Our target is VRR-NUC domain-containing protein, a member of a family built around a nuclease-type fold, and the chain shown may be one domain of it.

Target sequence: MTKSESDIQSLILIYVTSLPESFAFRMNTGVSNNDGRFTRYGIPGQPDIFMIYRGRFIGVEVKTKTGRQSEKQKQWQRNCERAGGIYILARSVDDVRDRLMSEGLL

The site lies mostly along the target's first helix, from K3 to S18. That helix offers a greasy strip, L11 and I14, beside polar S10 and acidic D7, with basic K3 near its start. Around it sit loop residues L19, P20, R26 and R54, and a second helix with V93, D94 and R97.

The binder is a nanobody, a single domain that binds mainly through three loops, CDR1, CDR2 and CDR3. Residues are counted straight along each chain.

Starting binder: QVQLQESGGGLVQAGGSLRLSCAASGSISSIKFMGWYRQAPGKEREFVAGIFSNGDTYYADSVKGRFTISRDNDTVYLQMNSLKPEDTAVYYCAAYESDFIQGSDLELYWGQGTQVTVSS

Backbone model:
Amino acid sequence: MTKSESDIQSLILIYVTSLPESFAFRMNTGVSNNDGRFTRYGIPGQPDIFMIYRGRFIGVEVKTKTGRQSEKQKQWQRNCERAGGIYILARSVDDVRDRLMSEGLL
Amino acid sequence: QVQLQESGGGLVQAGGSLRLSCAASGSISSIKFMGWYRQAPGKEREFVAGIFSNGDTYYADSVKGRFTISRDNDTVYLQMNSLKPEDTAVYYCAAYESDFIQGSDLELYWGQGTQVTVSS
């Protein structure tokens, strides 16, 4: 058994959902096959968790301790931040809480 | 359907210990996660510790080394040692049964809470 990004994502989703004035969700990317018709869904590089918290758009990308962003994730982050969104690279629930505090949202 | 009942809270002096338990009851097919959250007056609820069905444990930085979470079937325990006044809060048990993939429709179950008060 190993600690995983999926566990950390779940912990973070539970935490942010517990906050008042929060709306958070996960949205996966992928490709589906319907009788040979392939459909791509999501945006490559999008973060694991999306949320609106007290009027701010926040994306949370979850990594294990040694995980790194892909180039598509870095580009998504740049686009998000250029538009005034908050992008959190989180390795723990504490990382999310600390960033929300530093933004004055807690 | 699923109900969580916390117990073990109380008043304790700084440096002391308490052990919280949370028993899940009702129609439970599988519990993926059980954990503890706390809320001090005037503050937002915060994560304390969690344990997944695979045995993996997670702790907030503020409690690492002092608190230990464990699980026996559908009961979760939180051993709290070296308690500080800053640990004073209502402690809530949380659980969910399975992975939900879409949206914020996470099926969370919460207990009613148990008060922990640490006097200086």

Everything here, structures and outcomes alike, is computed: the verdicts are a model's judgment of each interface, and nothing has been measured. In the starting model, the binder's F33, F52 and Y58 cover the helix around D7 and L11, while its Y96, L106 and L108 reach I14. Framework E44 and E46 form salt bridges with the target's R54 and R97. This is our first template, and each design is one or more edits to the current template.

The first edit is F52Y, in CDR2. The model predicts that this binder binds the target much more loosely, so the template stays. In the template, F52 packs against the target's D7, S10 and L11. With tyrosine, the model no longer settles on a reliable placement, so we have no new contacts to read. The two side chains differ only by a hydroxyl, so a likely reason is that this crowded spot has no room for a larger ring.

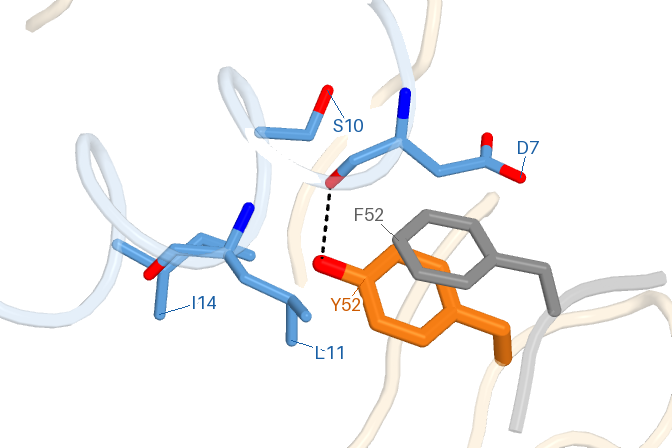
Close-up of F52Y, with the old side chain in gray, the new one in orange and the target's D7, S10, L11 and I14 in blue. Throughout, dashed lines are the polar contacts of just the one model drawn; the text counts only contacts that most of the models share.

Next is G103R, in CDR3. Its predicted binding outlook is neutral, and the template stays. G103 only grazes the target's A24, F25 and R26, and the arginine that replaces it makes no lasting contact at all. A long, positive side chain gains little here, perhaps because the target's own R26 is positive too.

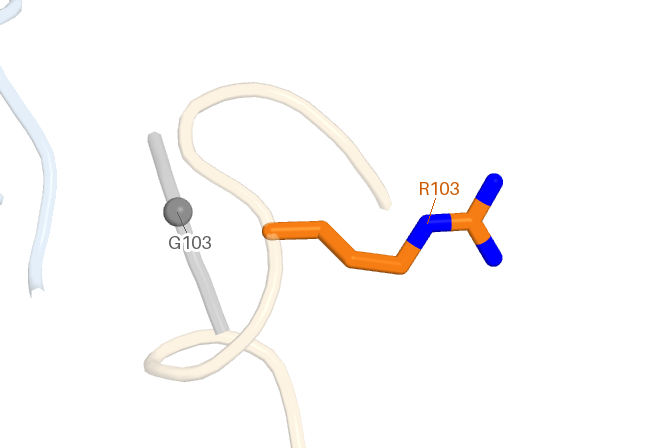
Close-up of G103R, the old binder laid onto the new pose, with no target residue close enough to be drawn.

The third design carries Y59H, at the end of CDR2. With Y59H, the predicted affinity of the binder for the target stays where it was, and the template is unchanged. Y59 has no more than a glancing contact with the target's D94, and H59 has nothing steady. The residue sits at the rim, so swapping one ring for another probably costs little.

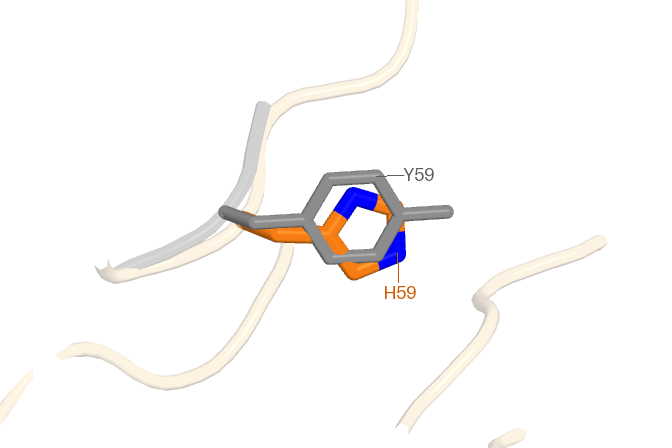
Close-up of Y59H, with no target residue close enough to be drawn.

Now two edits together in CDR2, F52K/Y58N. Taking the template as reference, predicted affinity decreases sharply, and the pair is dropped. F52 we have met. Y58 does several jobs: it packs on the target's K3, D7 and L11, hydrogen-bonds to D7, and also bonds to the backbone of S4. The model finds no dependable pose for the double variant. Two aromatic rings leave the interface at once, which probably strips away much of its packing, but we can't divide the loss between the two positions.

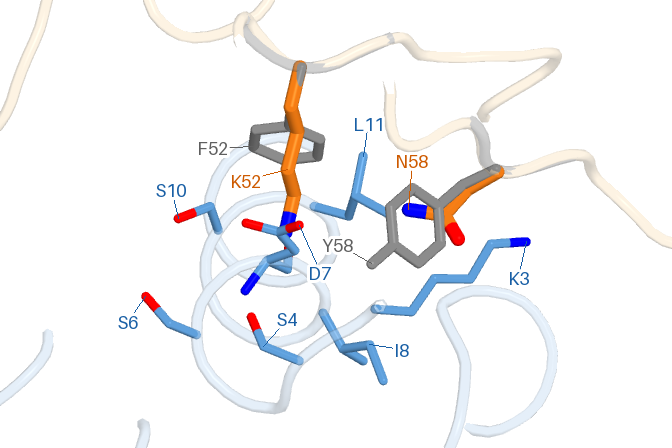
Close-up of F52K/Y58N, the variant laid onto the earlier design's pose, with the target's K3, S4, S6, D7, I8, S10 and L11.

The next design tests position 58 alone, with Y58L. So, the Y58L variant versus the template: the variant is predicted to bind far weaker, and we keep the template. Again the pose can't be trusted, so only the old contacts guide us. Leucine is greasy and could in principle still pack near L11, but it can't form a side-chain hydrogen bond. The likely cost is the polar half of tyrosine's work, its bonds to D7 and to the backbone of S4.

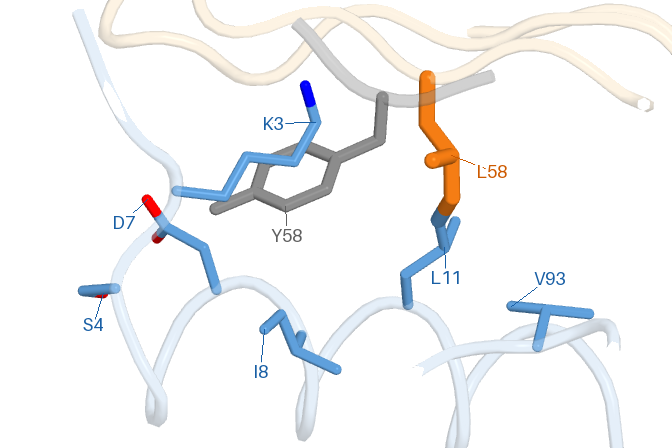
Close-up of Y58L, with the target's K3, S4, D7, I8, L11 and V93.

Then comes D56T/Y58L, both in CDR2. The model expects this binder to hold the target much more loosely, and the template carries on. In the template, D56 sits near the target's D7, two negative charges side by side. Threonine removes that clash of charge, yet the pair still gives no reliable pose. Since Y58L alone does as badly, the lost tyrosine may be enough to explain the result; what D56T does by itself stays unknown.

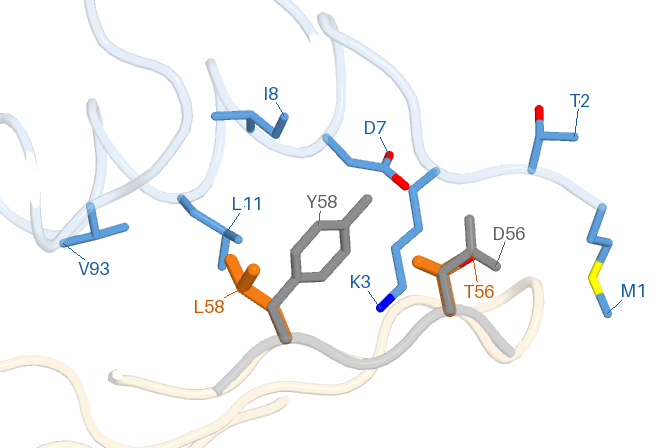
Close-up of D56T/Y58L, the variant laid onto the earlier design's pose, with the target's M1, T2, K3, D7, I8, L11 and V93.

N54L is next, still in CDR2. The predicted outlook for binding is neutral, and the template remains. N54 just brushes the target's D7, and L54 finds no stable partner. Leucine has nothing to offer an acid, but asparagine was contributing little here, so little seems to be lost.

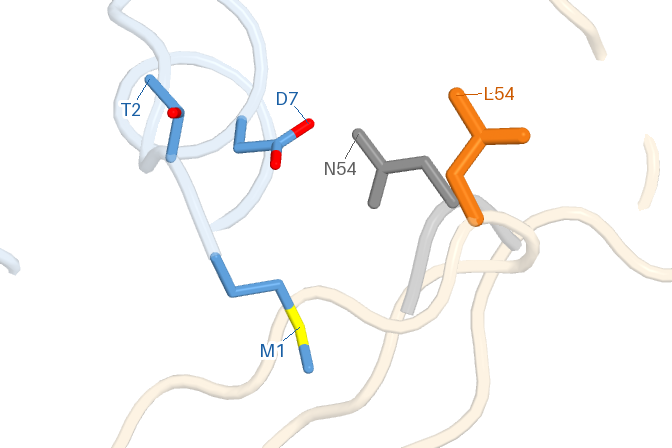
Close-up of N54L, with the target's M1, T2 and D7.

The next design makes four edits: S53W/D56G/T57I in CDR2 and Y96L in CDR3. With S53W/D56G/T57I/Y96L, the predicted affinity of the binder for the target rises, and this becomes the template. W53 makes no steady contact, just like S53. G56 takes a negative charge away from D7, and N54 now hydrogen-bonds to D7. I57 trades a faint touch on K3 for one on M1. L96 keeps the packing on I14 but gives up tyrosine's hydrogen bond to S10. Relief of the charge clash at D7 is a plausible contributor, but the four edits arrive together and none can claim the gain.

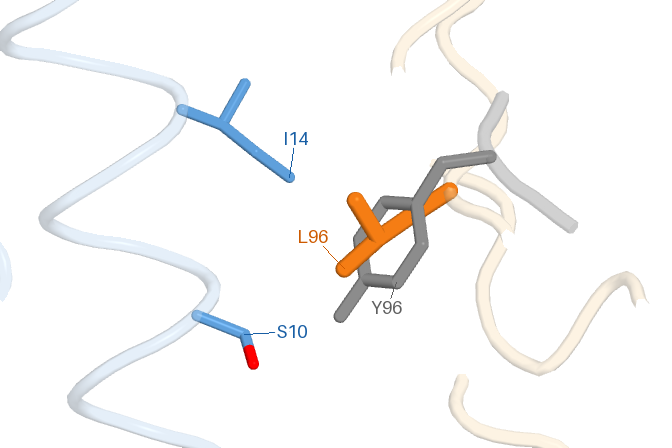
Close-up of Y96L, with the target's S10 and I14.

From the new template, the edit is L108K, in CDR3. Relative to that template, predicted affinity decreases strongly, so L108 stays. L108 packs on the target's I14. K108 instead hydrogen-bonds to the backbone of T17, and the whole binder takes up a different pose. A charged side chain is a poor match for greasy I14, and one new hydrogen bond does not appear to make up for that.

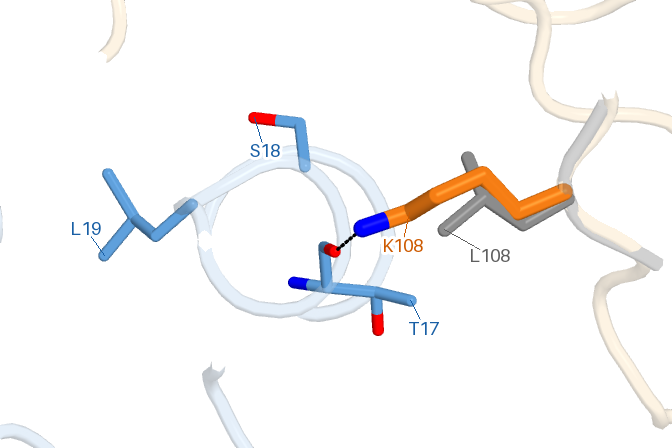
Close-up of L108K, the old binder laid onto the new pose, with the target's T17, S18 and L19.

In CDR1, the next edit is F33L. So, F33L versus the template: the variant is predicted to bind tighter, and it is carried forward. Both side chains pack on the target's L11 and I14, so the direct contacts hardly separate them. What does change is next door, where the binder's K32 now hydrogen-bonds to S10. Perhaps the smaller leucine makes that easier.

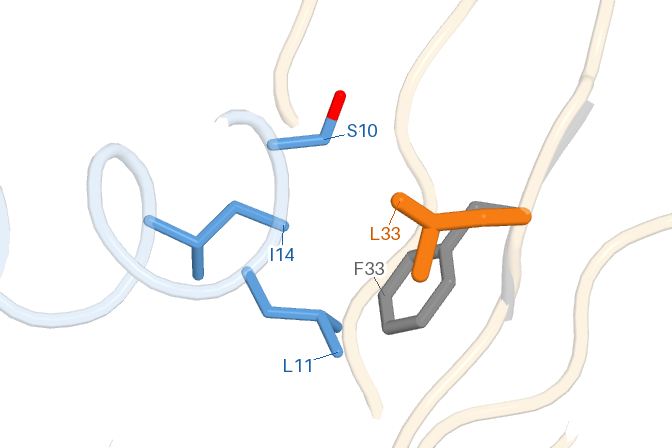
Close-up of F33L, with the target's S10, L11 and I14.

E107L follows, in CDR3. On the computed prediction, this binder binds the target just like the template, which we keep. Neither E107 nor L107 has a steady contact with the target. Charge is exchanged for grease, but away from the interface that seems to matter little.

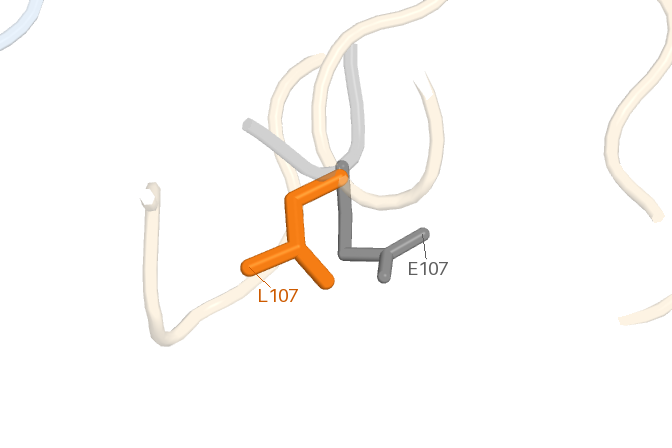
Close-up of E107L, with no target residue close enough to be drawn.

Back in CDR2, we have N54D. The predicted binding outlook is positive, and D54 joins the template. In this template N54 has no lasting contact. D54 packs on the target's K3 and forms a salt bridge with it, though it also sits near D7, which is negative as well. The attraction to K3 probably outweighs the repulsion from D7.

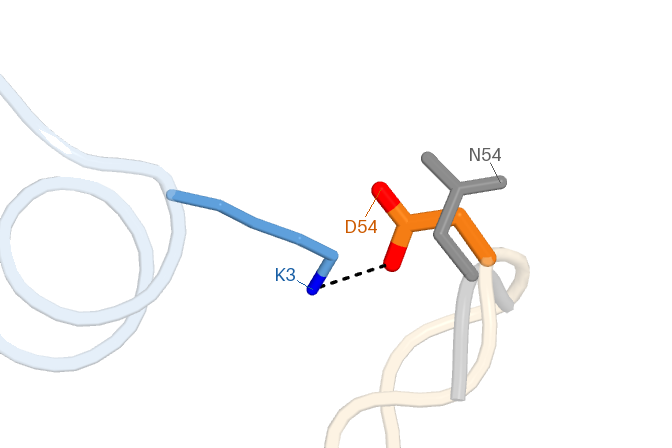
Close-up of N54D, with the target's K3.

The next design returns to CDR1 with L33I. With L33I, the predicted affinity of the binder for the target falls, and leucine is retained. L33 packs on I14 in this template, while I33 packs on L11 instead. The two are equally greasy and the same size, so the difference may lie in the shape of the side chain; the contacts alone don't settle it.

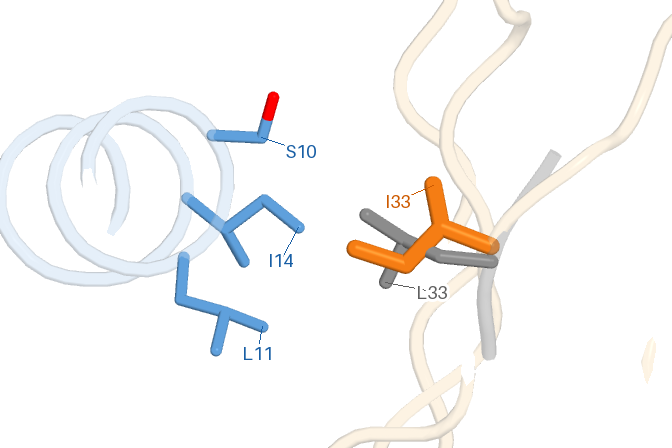
Close-up of L33I, with the target's S10, L11 and I14.

Two edits come next, F52S in CDR2 and S104F in CDR3. With the template as reference, predicted affinity increases after F52S/S104F, and the pair moves into the template. F52 packs on the target's D7, S10 and L11; the much smaller S52 hydrogen-bonds to D7. Meanwhile L33 gains packing on D7 and S10 and loses I14, and L96 picks up S10. One reading is that the small serine frees space for L33. F104, like S104, has no steady contact, so its share is unclear, and the pair is never split.

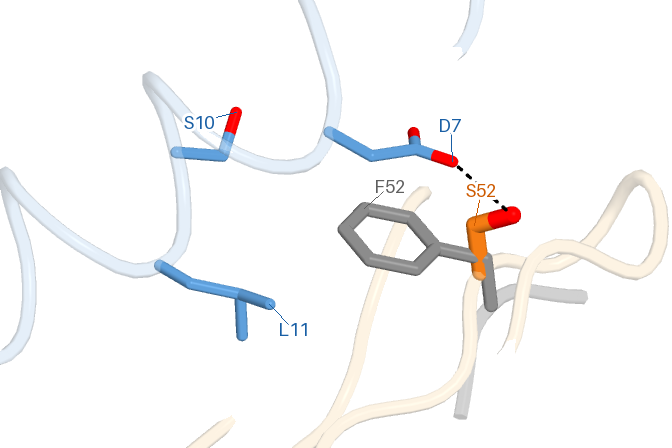
Close-up of F52S, with the target's D7, S10 and L11.

D54E keeps the negative charge in CDR2 and lengthens the side chain. So, the D54E variant versus the template: they are predicted to bind the same, and D54 stays. D54 packs on the target's K3, whereas E54 meets K3 through a backbone hydrogen bond. Both remain acidic beside a basic residue, which may be why the outcome holds steady.

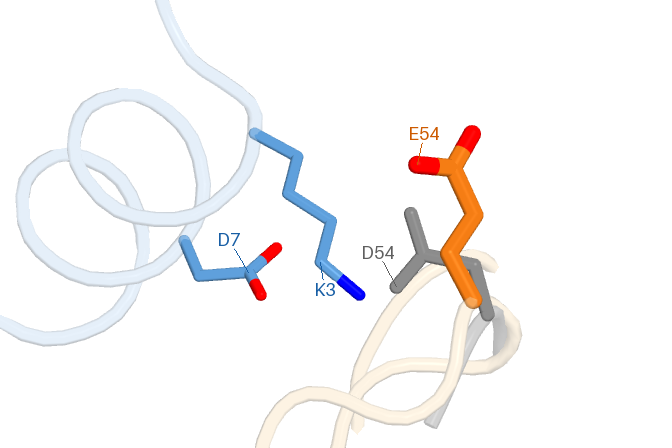
Close-up of D54E, with the target's K3 and D7.

The next edit is L33F, in CDR1. This binder is predicted to bind the target much more loosely, and L33 is kept. L33 packs on D7, S10 and L11. F33 packs on S10, L11 and I14, so it is hardly short of contacts, but the pose shifts. The binder's K32 loses its hydrogen bond to S10, and Y37 loses both its bond to the backbone of L11 and its packing on Y15. The bulkier ring probably pushes its neighbors out of place.

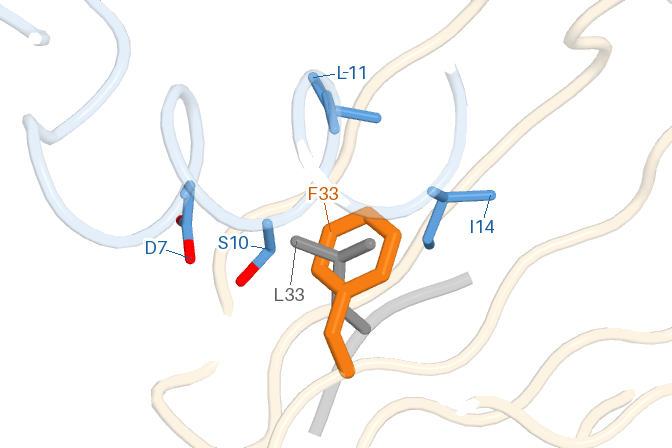
Close-up of L33F, with the target's D7, S10, L11 and I14.

The last design combines G50P in CDR2 with D99E/G103Q/D105L in CDR3. The predicted binding outlook is strongly negative, and the template stands. On paper there are gains: P50 packs on L11 and I14, E99 forms a salt bridge with R26, and L105 packs on F23. But Q103 has no steady contact, the pose shifts, L33 loses D7, and Y37 swaps its bond to the backbone of L11 for one to the backbone of I14. The new contacts may come at the expense of the old arrangement, and no single edit can be blamed.

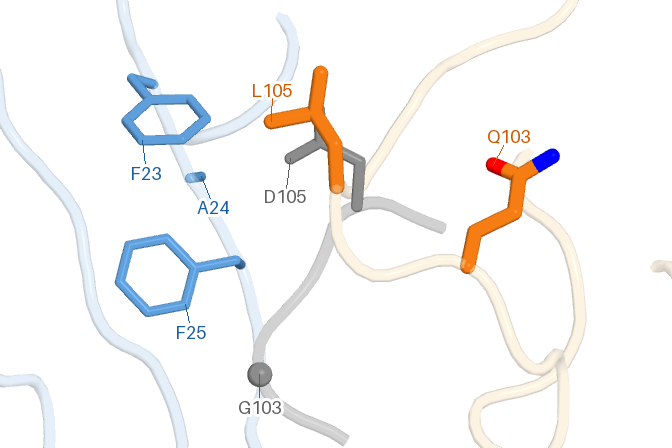
Close-up of G103Q/D105L, the old binder laid onto the new pose, with the target's F23, A24 and F25.

The best design overall is therefore the one that took in F52S/S104F, and it is predicted to bind far better than the start.

Final binder: QVQLQESGGGLVQAGGSLRLSCAASGSISSIKLMGWYRQAPGKEREFVAGISWDGGIYYADSVKGRFTISRDNDTVYLQMNSLKPEDTAVYYCAALESDFIQGFDLELYWGQGTQVTVSS

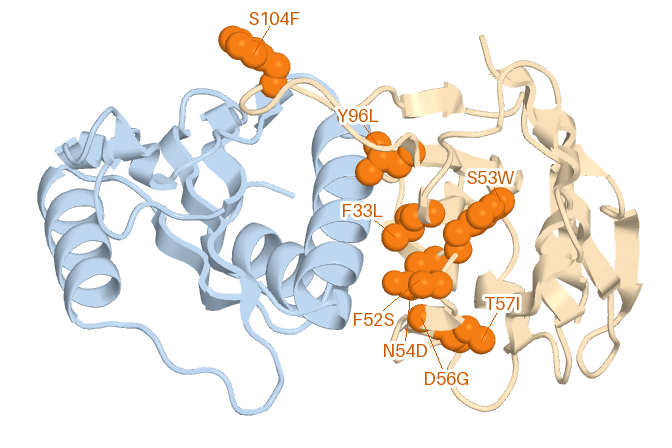
The whole final complex, target in pale blue and binder in pale orange, with the side chains that differ from the start as orange spheres.

So what does this target want, as far as the predictions go? Along L11 and I14 they favor greasy side chains of the right size. At 33, leucine is preferred over both phenylalanine and isoleucine. At 108, leucine is worth keeping, and lysine is to be avoided. Leucine at 96 belongs to a winning group, so its own value is unproven.

Around D7, they favor hydrogen-bonding side chains. Y58 is the one to protect, since every design that replaces it does badly. At 52, small serine does well alongside S104F, while tyrosine fails alone and lysine fails together with Y58N. Glycine at 56 removes a negative charge facing D7, though it too comes as part of a group.

Near K3, position 54 suits an acid, aspartate or glutamate. The framework's E44 and E46, paired with R54 and R97, are present from start to finish; they are never tested, but are sensible to leave alone. Positions 59, 103 and 107 tolerate the single edits tried, and offer little to gain from them. Above all, the predictions warn against buying a new contact at the price of a shifted pose.